Fitting a nanobody to the calponin-homology domain of nuclear anchorage protein 1

A surface built from helices and loops, with hydrocarbon and polar groups side by side, poses two problems at once. A binder must match its shape closely enough to exclude water, and must compensate any polar group that loses water in the process. Here the target is the calponin-homology (CH) domain of nuclear anchorage protein 1 from Caenorhabditis elegans, and the binder is a nanobody of 116 residues. All structures and binding outcomes are a model's predictions about the interface, computed rather than measured.

Target sequence: KAQKNTFTRWINFHLEEHSSSGRIEDLFEDIRDGVLLCHLIEVLTGEALAVHKGRVSKRVHHIANLTTALTVLRRRGLELINNNAADIADGNPRIVLGLIWQIILHFQ

Starting nanobody: QLQLVESGGGLVQAGGSLRLSCTASGSTVIMGWFRQGPGKEREFVAVIRVSNGRTYYVDSVKGRFTISRDNAKNTLYLQMNSLKSEDTAVYYCAALSAQQPGYMYWGKGTRVTVSS

Folding the sequences together gives this model.
């Protein structure tokens, strides 16, 4: 719970630099569609990512966004042990926290 | 499944030192320390990547705290020097499991009290 808030603040600090991004209010719910994760990666890397932002919130679009994000992170050298888009789309707290922790370690 | 057991907490005077330990029951890829001070949210302190020893620290502890690991003992350490009253907290060991899926696990915590 408290570790969720620490990670949320770190993410939102960076998302402030993104001209069109929203913010995390509930980490485990708000990460699921992959949009904010892609925006975070755009800020951290300077790359533009293809993000599905449509109002139709379908799992296939969530998986596509998360797969895009994970692909960029792996290309940047993150050792994403057993992180897959489906688990993140499901909002699994242990998977989500582990992912954010890996991102923090790599980019800070 | 993965168990993390902290030790080494205690009472120390400001300016003093303590070394915390955390033993993991299984393989890990990232290990680190969080802390929760009285009336505060749990905050990140330090992290180490097991494969290459890369570390990261929150600014408030840089230069005073050192995270390290003994691979043979599967044990994580936090050397805390120049302790301040604001370092008073329960310190939690955390780890990302090497087993699939890579779950994040927590220890029960060890208390550090820094007195003036």
């Amino acid at each position: 719970k408290a570790q969720k808030n620490t990670f949320t603040r770190w993410i939102n600090f960076h998302l402030e630099e993104h001209s069109s991004s929203g913010r995390i209010e509930d980490l485990f719910e708000d990460i699921r569609d992959g949009v904010l994760l892609c925006h975070l990666i755009e800020v951290l890397t300077g790359e533009a990512l293809a993000v599905h932002k449509g109002r139709v919130s379908k799992r296939v679009h969530h998986i596509a966004n998360l797969t895009t994000a994970l692909t960029v992170l792996r290309r940047r050298g993150l050792e994403l042990i057993n992180n897959n888009a489906a688990d993140i789309a499901d909002g699994n707290p242990r998977i989500v926290l582990g992912l954010i922790w890996q991102i923090i370690l790599h980019f800070q | 499944q993965l168990q993390l057991v902290e030790s080494g907490g205690g009472l120390v005077q400001a300016g003093g030192s303590l070394r915390l330990s955390c033993t993991a029951s299984g393989s890990t890829v990232i290990m680190g320390w969080f802390r929760q001070g009285p009336g505060k949210e749990r905050e990140f302190v330090a992290v180490i990547r097991v494969s290459n020893g890369r570390t990261y620290y929150v600014d408030s502890v840089k230069g005073r705290f050192t995270i390290s690991r003994d691979n043979a003992k599967n044990t994580l350490y936090l050397q805390m020097n120049s302790l301040k009253s604001e370092d008073t907290a329960v310190y939690y060991c955390a780890a990302l499991s090497a087993q699939q899926p890579g779950y994040m696990y927590w220890g029960k915590g060890t208390r550090v009290t820094v007195s003036s």

Residues are numbered sequentially along each chain, without an antibody numbering scheme. Every edit is made in the binder, and each trial is compared with the working design, the best one so far.

Trial 1 changes Arg49 to Val and Pro101 to Ser. The starting nanobody has no reliable placement on the target, so neither residue has known partners. Given these edits, the model would expect binding that is about the same. The placement stays uncertain, and the edits are set aside.

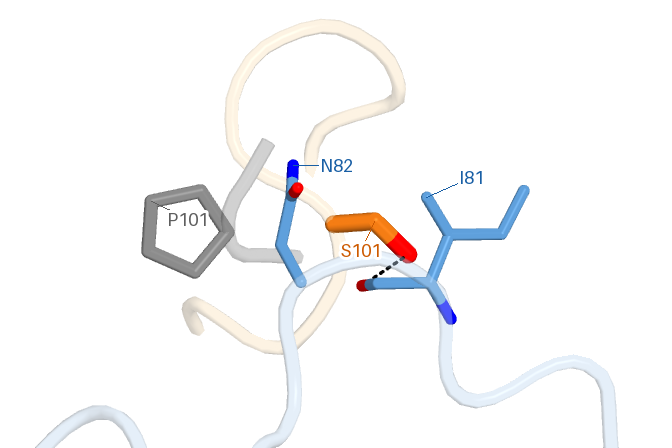
Pro101 to Ser near target Ile81 and Asn82, with the old binder laid onto the new pose, the old side chain gray, the new one orange and target residues blue. Throughout, dashed lines are the polar contacts of just the one model drawn; the description keeps to bonds found in a majority of the models.

Trial 2 changes Tyr103 to Asp, replacing an aromatic ring of unknown contacts with a short acid. The predicted outcome is a less stable complex. There is still no dependable structure to explain why, and the starting sequence remains the working design.

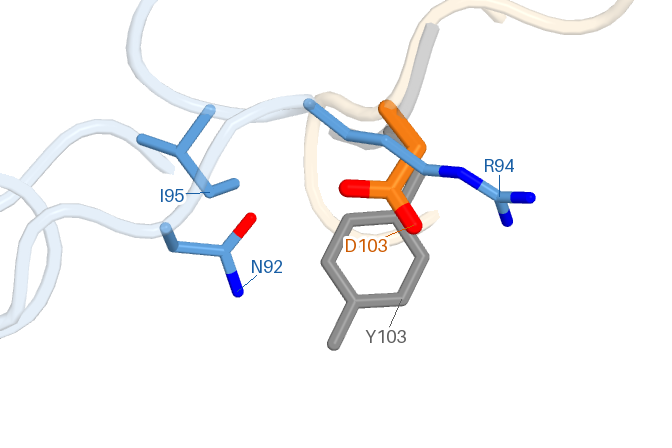
Tyr103 to Asp, with target Asn92, Arg94 and Ile95.

Trial 3 changes Leu96 to Tyr, again at a position without assigned partners. According to the prediction, this makes the binder worse at holding the target. The larger ring may be hard to accommodate, though no trustworthy contacts show this. Leucine stays.

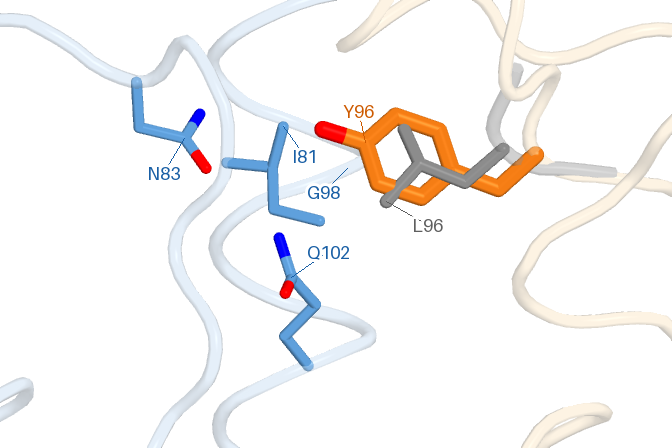
Leu96 to Tyr, with target Ile81, Asn83, Gly98 and Gln102.

Trial 4 changes Gly102 to Ala and Tyr103 to Glu, neighbors whose contacts are likewise undefined. With this pair, the model expects improved binding, and both edits enter the working design. The nanobody now takes a definite position, with Glu103 resting against target Arg94 and Ala102 grazing target Ile81, Asn83 and Ile95. Alanine may restrain the loop, while glutamate offers a long, negative side chain to a positive neighbor. This trial alone cannot divide the credit.

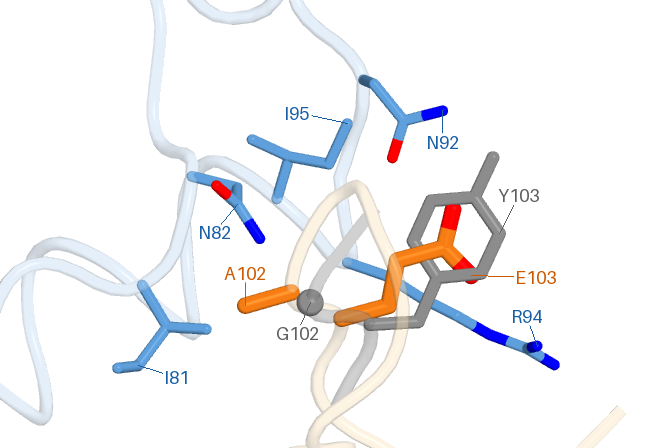
Gly102 to Ala and Tyr103 to Glu, with target Ile81, Asn82, Asn92, Arg94 and Ile95.

Trial 5 changes Pro101 to Gln, where the proline lies against target Ile95. In the computation, the stability of the complex is essentially unchanged. Glutamine keeps that contact and forms a hydrogen bond to target Asp87, while binder Gln100 trades packing against target Asn82 for a backbone hydrogen bond. The new bonds may only repay the cost of shedding water and losing proline's rigidity. Proline is retained.

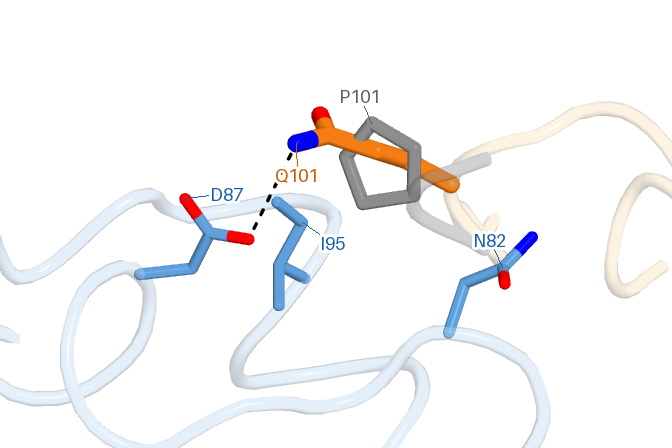
Pro101 to Gln, with target Asn82, Asp87 and Ile95.

Trial 6 changes Ser51 to Leu and Glu103 to Leu. The serine just reaches target Glu79, and the glutamate lies along target Arg94. The prediction is a binder less able to hold the target, so neither edit is kept. The model can no longer place the nanobody with confidence. Hydrocarbon plausibly suits these charged neighbors poorly, but either edit could be responsible.

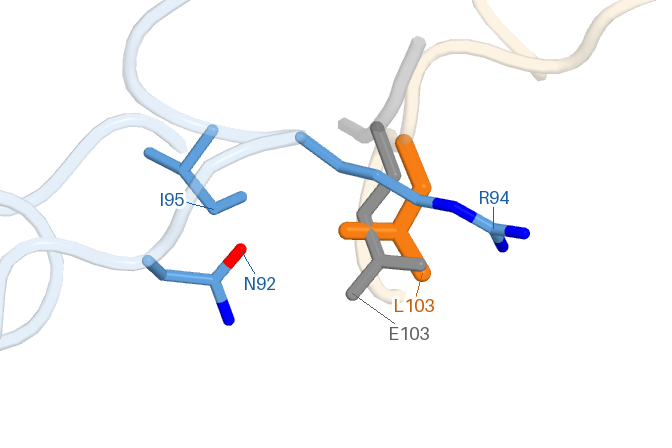
Glu103 to Leu, with target Asn92, Arg94 and Ile95.

Trial 7 changes Ile30 to Ala, trimming a side chain that meets target Trp101 and Leu105. Given this edit, expected binding is about the same. Alanine only brushes Leu105. Elsewhere, binder Gln100 shifts from target Asn82 to Ile81, binder Pro101 picks up Asn82, and binder Leu96 loses target Gln102. These adjustments may offset the lost packing, or the isoleucine may contribute little. The working design keeps Ile30.

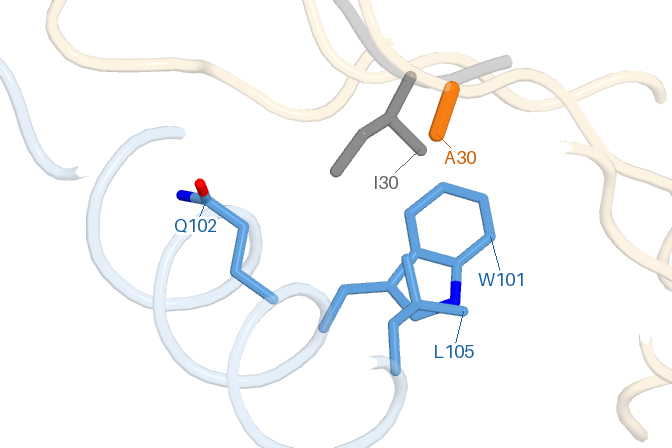
Ile30 to Ala, with target Trp101, Gln102 and Leu105.

Trial 8 changes Arg49 to His and Met104 to Pro. The arginine has only glancing contact with target Glu79 and Leu105. The methionine nestles among target Phe7, Leu97 and Trp101, and its backbone forms a hydrogen bond with that of target Arg94. The edits are predicted to destabilize the complex greatly and are dropped. No reliable placement survives. Proline is the likelier cause, since it lacks both methionine's reach and a backbone amide hydrogen, although the histidine is not tested separately.

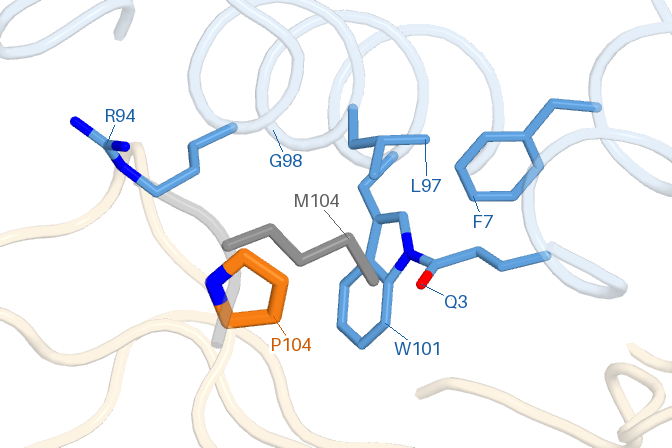
Met104 to Pro, with target Phe7, Arg94, Leu97 and Trp101.

Trial 9 changes Val29 to Leu, at a position that skims target Ile81. According to the prediction, the binder is no better or worse at holding the target. Leucine finds no consistent partner, so its extra carbon probably buries nothing useful. Valine remains.

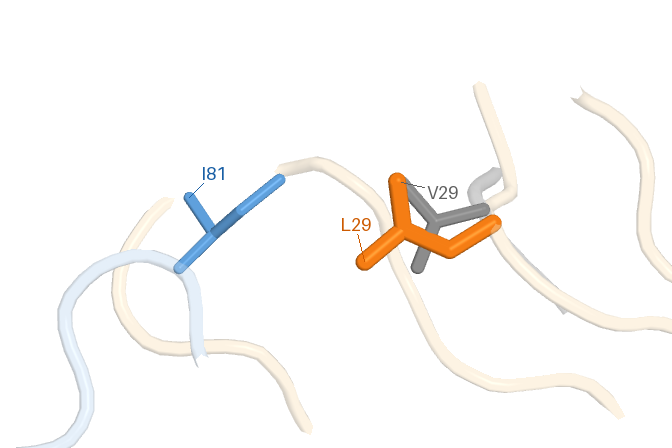
Val29 to Leu, with target Ile81.

Trial 10 changes Ala102 to Glu, where the alanine sits lightly against target Ile81, Asn83 and Ile95. The model expects sharply diminished binding, and alanine is kept. The variant has no well-defined bound arrangement. A reasonable inference is that this partly hydrophobic space admits a methyl group but cannot house a long, charged side chain.

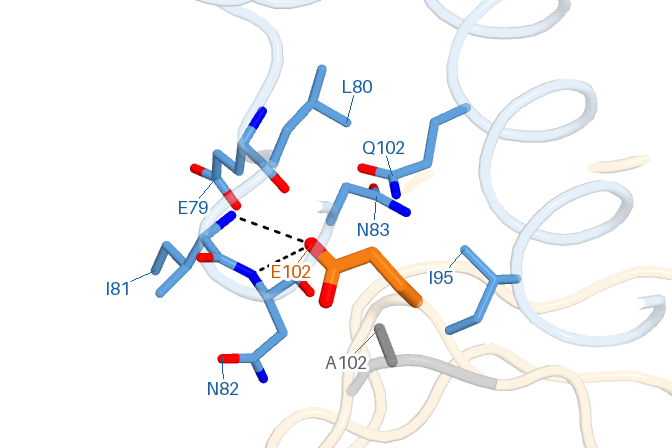
Ala102 to Glu, with target Glu79, Ile81, Asn82, Asn83 and Ile95.

Trial 11 changes Glu103 to Asp, shortening the acid that rests on target Arg94 by one methylene group. The computed outcome is a destabilized complex, so glutamate stays. The nanobody's position again becomes uncertain. Since the charge is preserved, reach or backbone preference probably matters. Aspartate also fares poorly here in trial 2, which suggests that negative charge alone is insufficient.

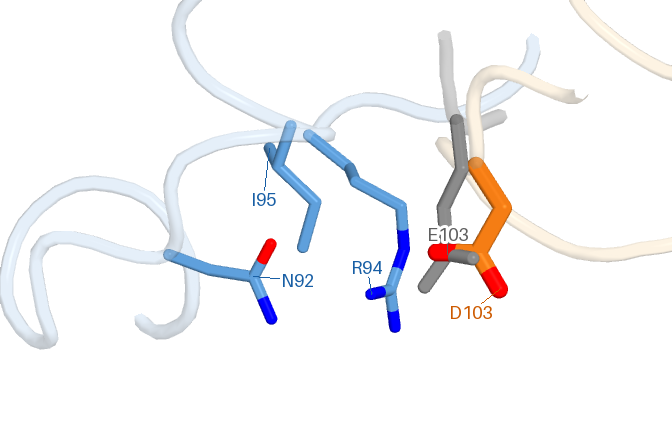
Glu103 to Asp, with target Asn92, Arg94 and Ile95.

Trial 12 changes Tyr56 to Gln and Ala94 to Met. The tyrosine leans on target Gln108, and the alanine on target Trp101. Together the edits are predicted to loosen the binder's hold, and both are discarded. The model settles on no clear arrangement. Methionine may crowd the tryptophan, or glutamine may be a poor substitute for a ring; the pair leaves this open.

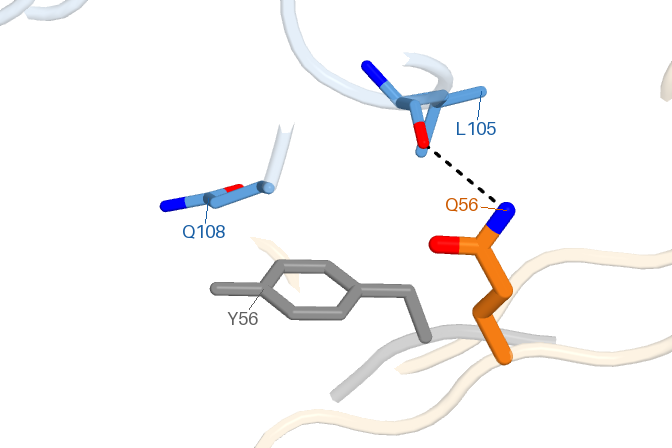
Tyr56 to Gln, with target Leu105 and Gln108.

Trial 13 changes Ile30 to Val and Leu96 to Tyr. The isoleucine touches target Trp101 and Leu105, while the leucine covers target Gly98 and Gln102. Given both edits, the model would expect much weaker binding, and neither is carried forward. The bound position is no longer dependable. Tyrosine is the stronger suspect, because it is unfavorable alone in trial 3, whereas position 30 tolerates even alanine. Its ring may be too large to lie so close to the target helix.

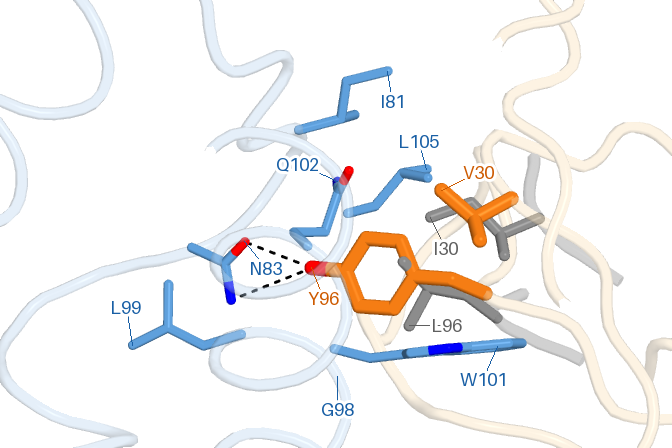
Leu96 to Tyr and Ile30 to Val, with target Gly98, Trp101, Gln102 and Leu105.

Trial 14 changes Tyr56 to Phe, removing the hydroxyl from the ring that meets target Gln108. The edit leaves the modelled complex about as stable as before. Phenylalanine makes the same contact, so the hydroxyl appears dispensable. The working design retains tyrosine.

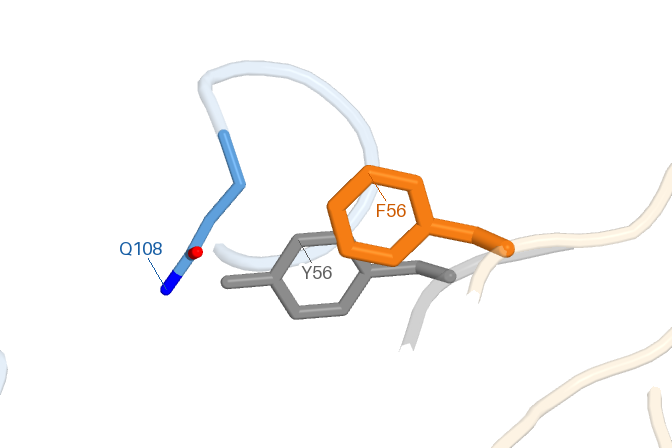
Tyr56 to Phe, with target Gln108.

Trial 15 changes Val29 to His and Leu96 to Ile. The valine scarcely reaches target Ile81, and the leucine lies over target Gly98 and Gln102. According to the prediction, the binder becomes far better at holding the target, and both edits join the working design. His29 now rests against Ile81, while Ile96 keeps leucine's partners and adds target Trp101. Binder Phe44 gains target Leu105, and target Asn82 gains packing from binder Ala102 and a hydrogen bond from the backbone of binder Ala98. Binder Arg42 loses target Ala2. Moving the branch nearer the backbone at position 96 may improve the fit to the helix, and histidine's flat ring may cover Ile81 in a way that valine and leucine do not. Neither edit is tested alone, so the gain belongs to the pair.

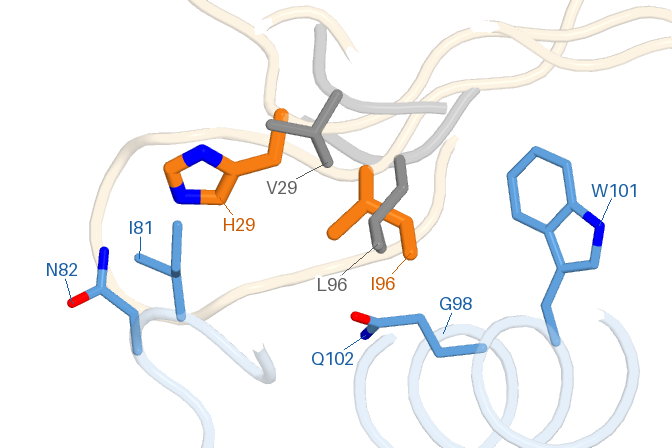
Leu96 to Ile and Val29 to His, with target Ile81, Asn82, Gly98, Trp101 and Gln102.

Trial 16 changes Pro101 to Lys, returning to the residue that sits against target Ile95. The predicted outcome is a more stable complex, and lysine is adopted. It preserves the Ile95 contact, lies against target Asp87 and forms a salt bridge with it, although binder Gln100 loses its packing with target Asn82. Lysine probably succeeds by offering both a hydrocarbon stem and a positive tip. Neutral glutamine reaches the same aspartate without benefit in trial 5, which points to charge, though the surrounding design differs.

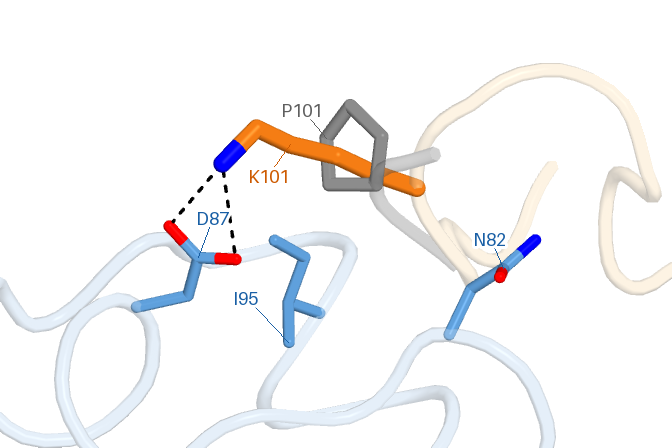
Pro101 to Lys, with target Asn82, Asp87 and Ile95.

Trial 17 changes Ala102 to Gly. The alanine is now in light contact with target Ile81, Asn82, Asn83, Arg94, Ile95 and Gly98. With glycine restored, the model expects diminished binding, so alanine stays. Glycine no longer reaches Ile81 or Asn82, and binder Met104 loses target Gly98. Binder His29 gains packing and a hydrogen bond at target Glu79, and binder Arg42 regains target Ala2, but these apparently do not compensate. The methyl group seems useful in its own right, perhaps filling a small gap or stiffening the loop.

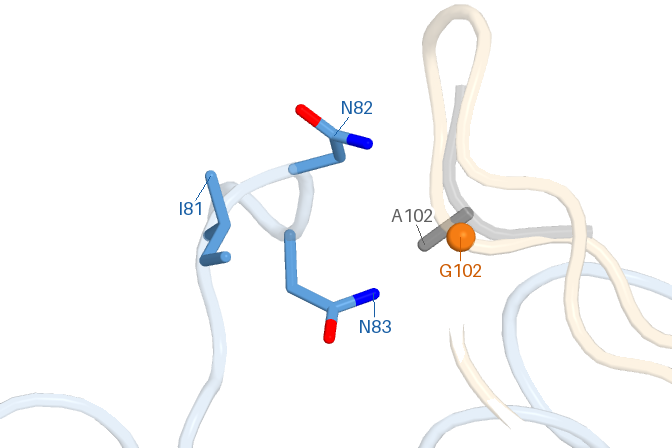
Ala102 to Gly, with target Ile81, Asn82 and Asn83.

The best design overall is that of trial 16, carrying Val29 to His, Leu96 to Ile, Pro101 to Lys, Gly102 to Ala and Tyr103 to Glu. It is predicted to bind far better than the starting nanobody, and its interface is modelled with confidence.

Final nanobody: QLQLVESGGGLVQAGGSLRLSCTASGSTHIMGWFRQGPGKEREFVAVIRVSNGRTYYVDSVKGRFTISRDNAKNTLYLQMNSLKSEDTAVYYCAAISAQQKAEMYWGKGTRVTVSS

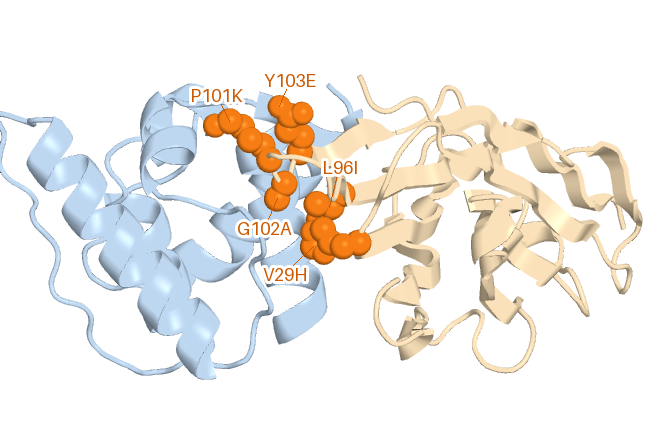
The whole final complex, with the target pale blue, the binder pale orange and the side chains that differ from the start as orange spheres.

The predictions favor a binder that surrounds target Trp101 with closely fitted hydrophobic side chains. Binder Ile30, Phe34, Val47, Ala94, Ile96 and Met104 all meet this ring, and binder Phe44 and Trp106 extend the patch to target Leu105 and Leu97, respectively. Met104 combines a flexible nonpolar chain with backbone hydrogen bonding to target Arg94, while position 96 appears to need a compact, branched aliphatic residue over target Gly98.

Around this center, the predictions favor complementary charge on side chains long enough to pack as well: binder Lys101 at target Asp87 and Ile95, and binder Glu103 along target Arg94. The final model also has salt bridges from binder Glu41 to target Arg9 and from binder Arg49 to target Glu79, though neither is tested in isolation. Binder position 102 prefers alanine to both glycine and glutamate, and His29 against target Ile81 is favored in company with Ile96. The bulk of binder Ile30 and the hydroxyl of binder Tyr56 seem to matter little.

The predictions argue against tyrosine at binder position 96, glutamate or glycine at 102, and aspartate at 103. On the weaker evidence of paired edits, they also discourage proline at 104, leucine at 103 and methionine at 94. What they favor throughout is a snug, uncrowded hydrophobic center, bordered by charged side chains that can reach their partners.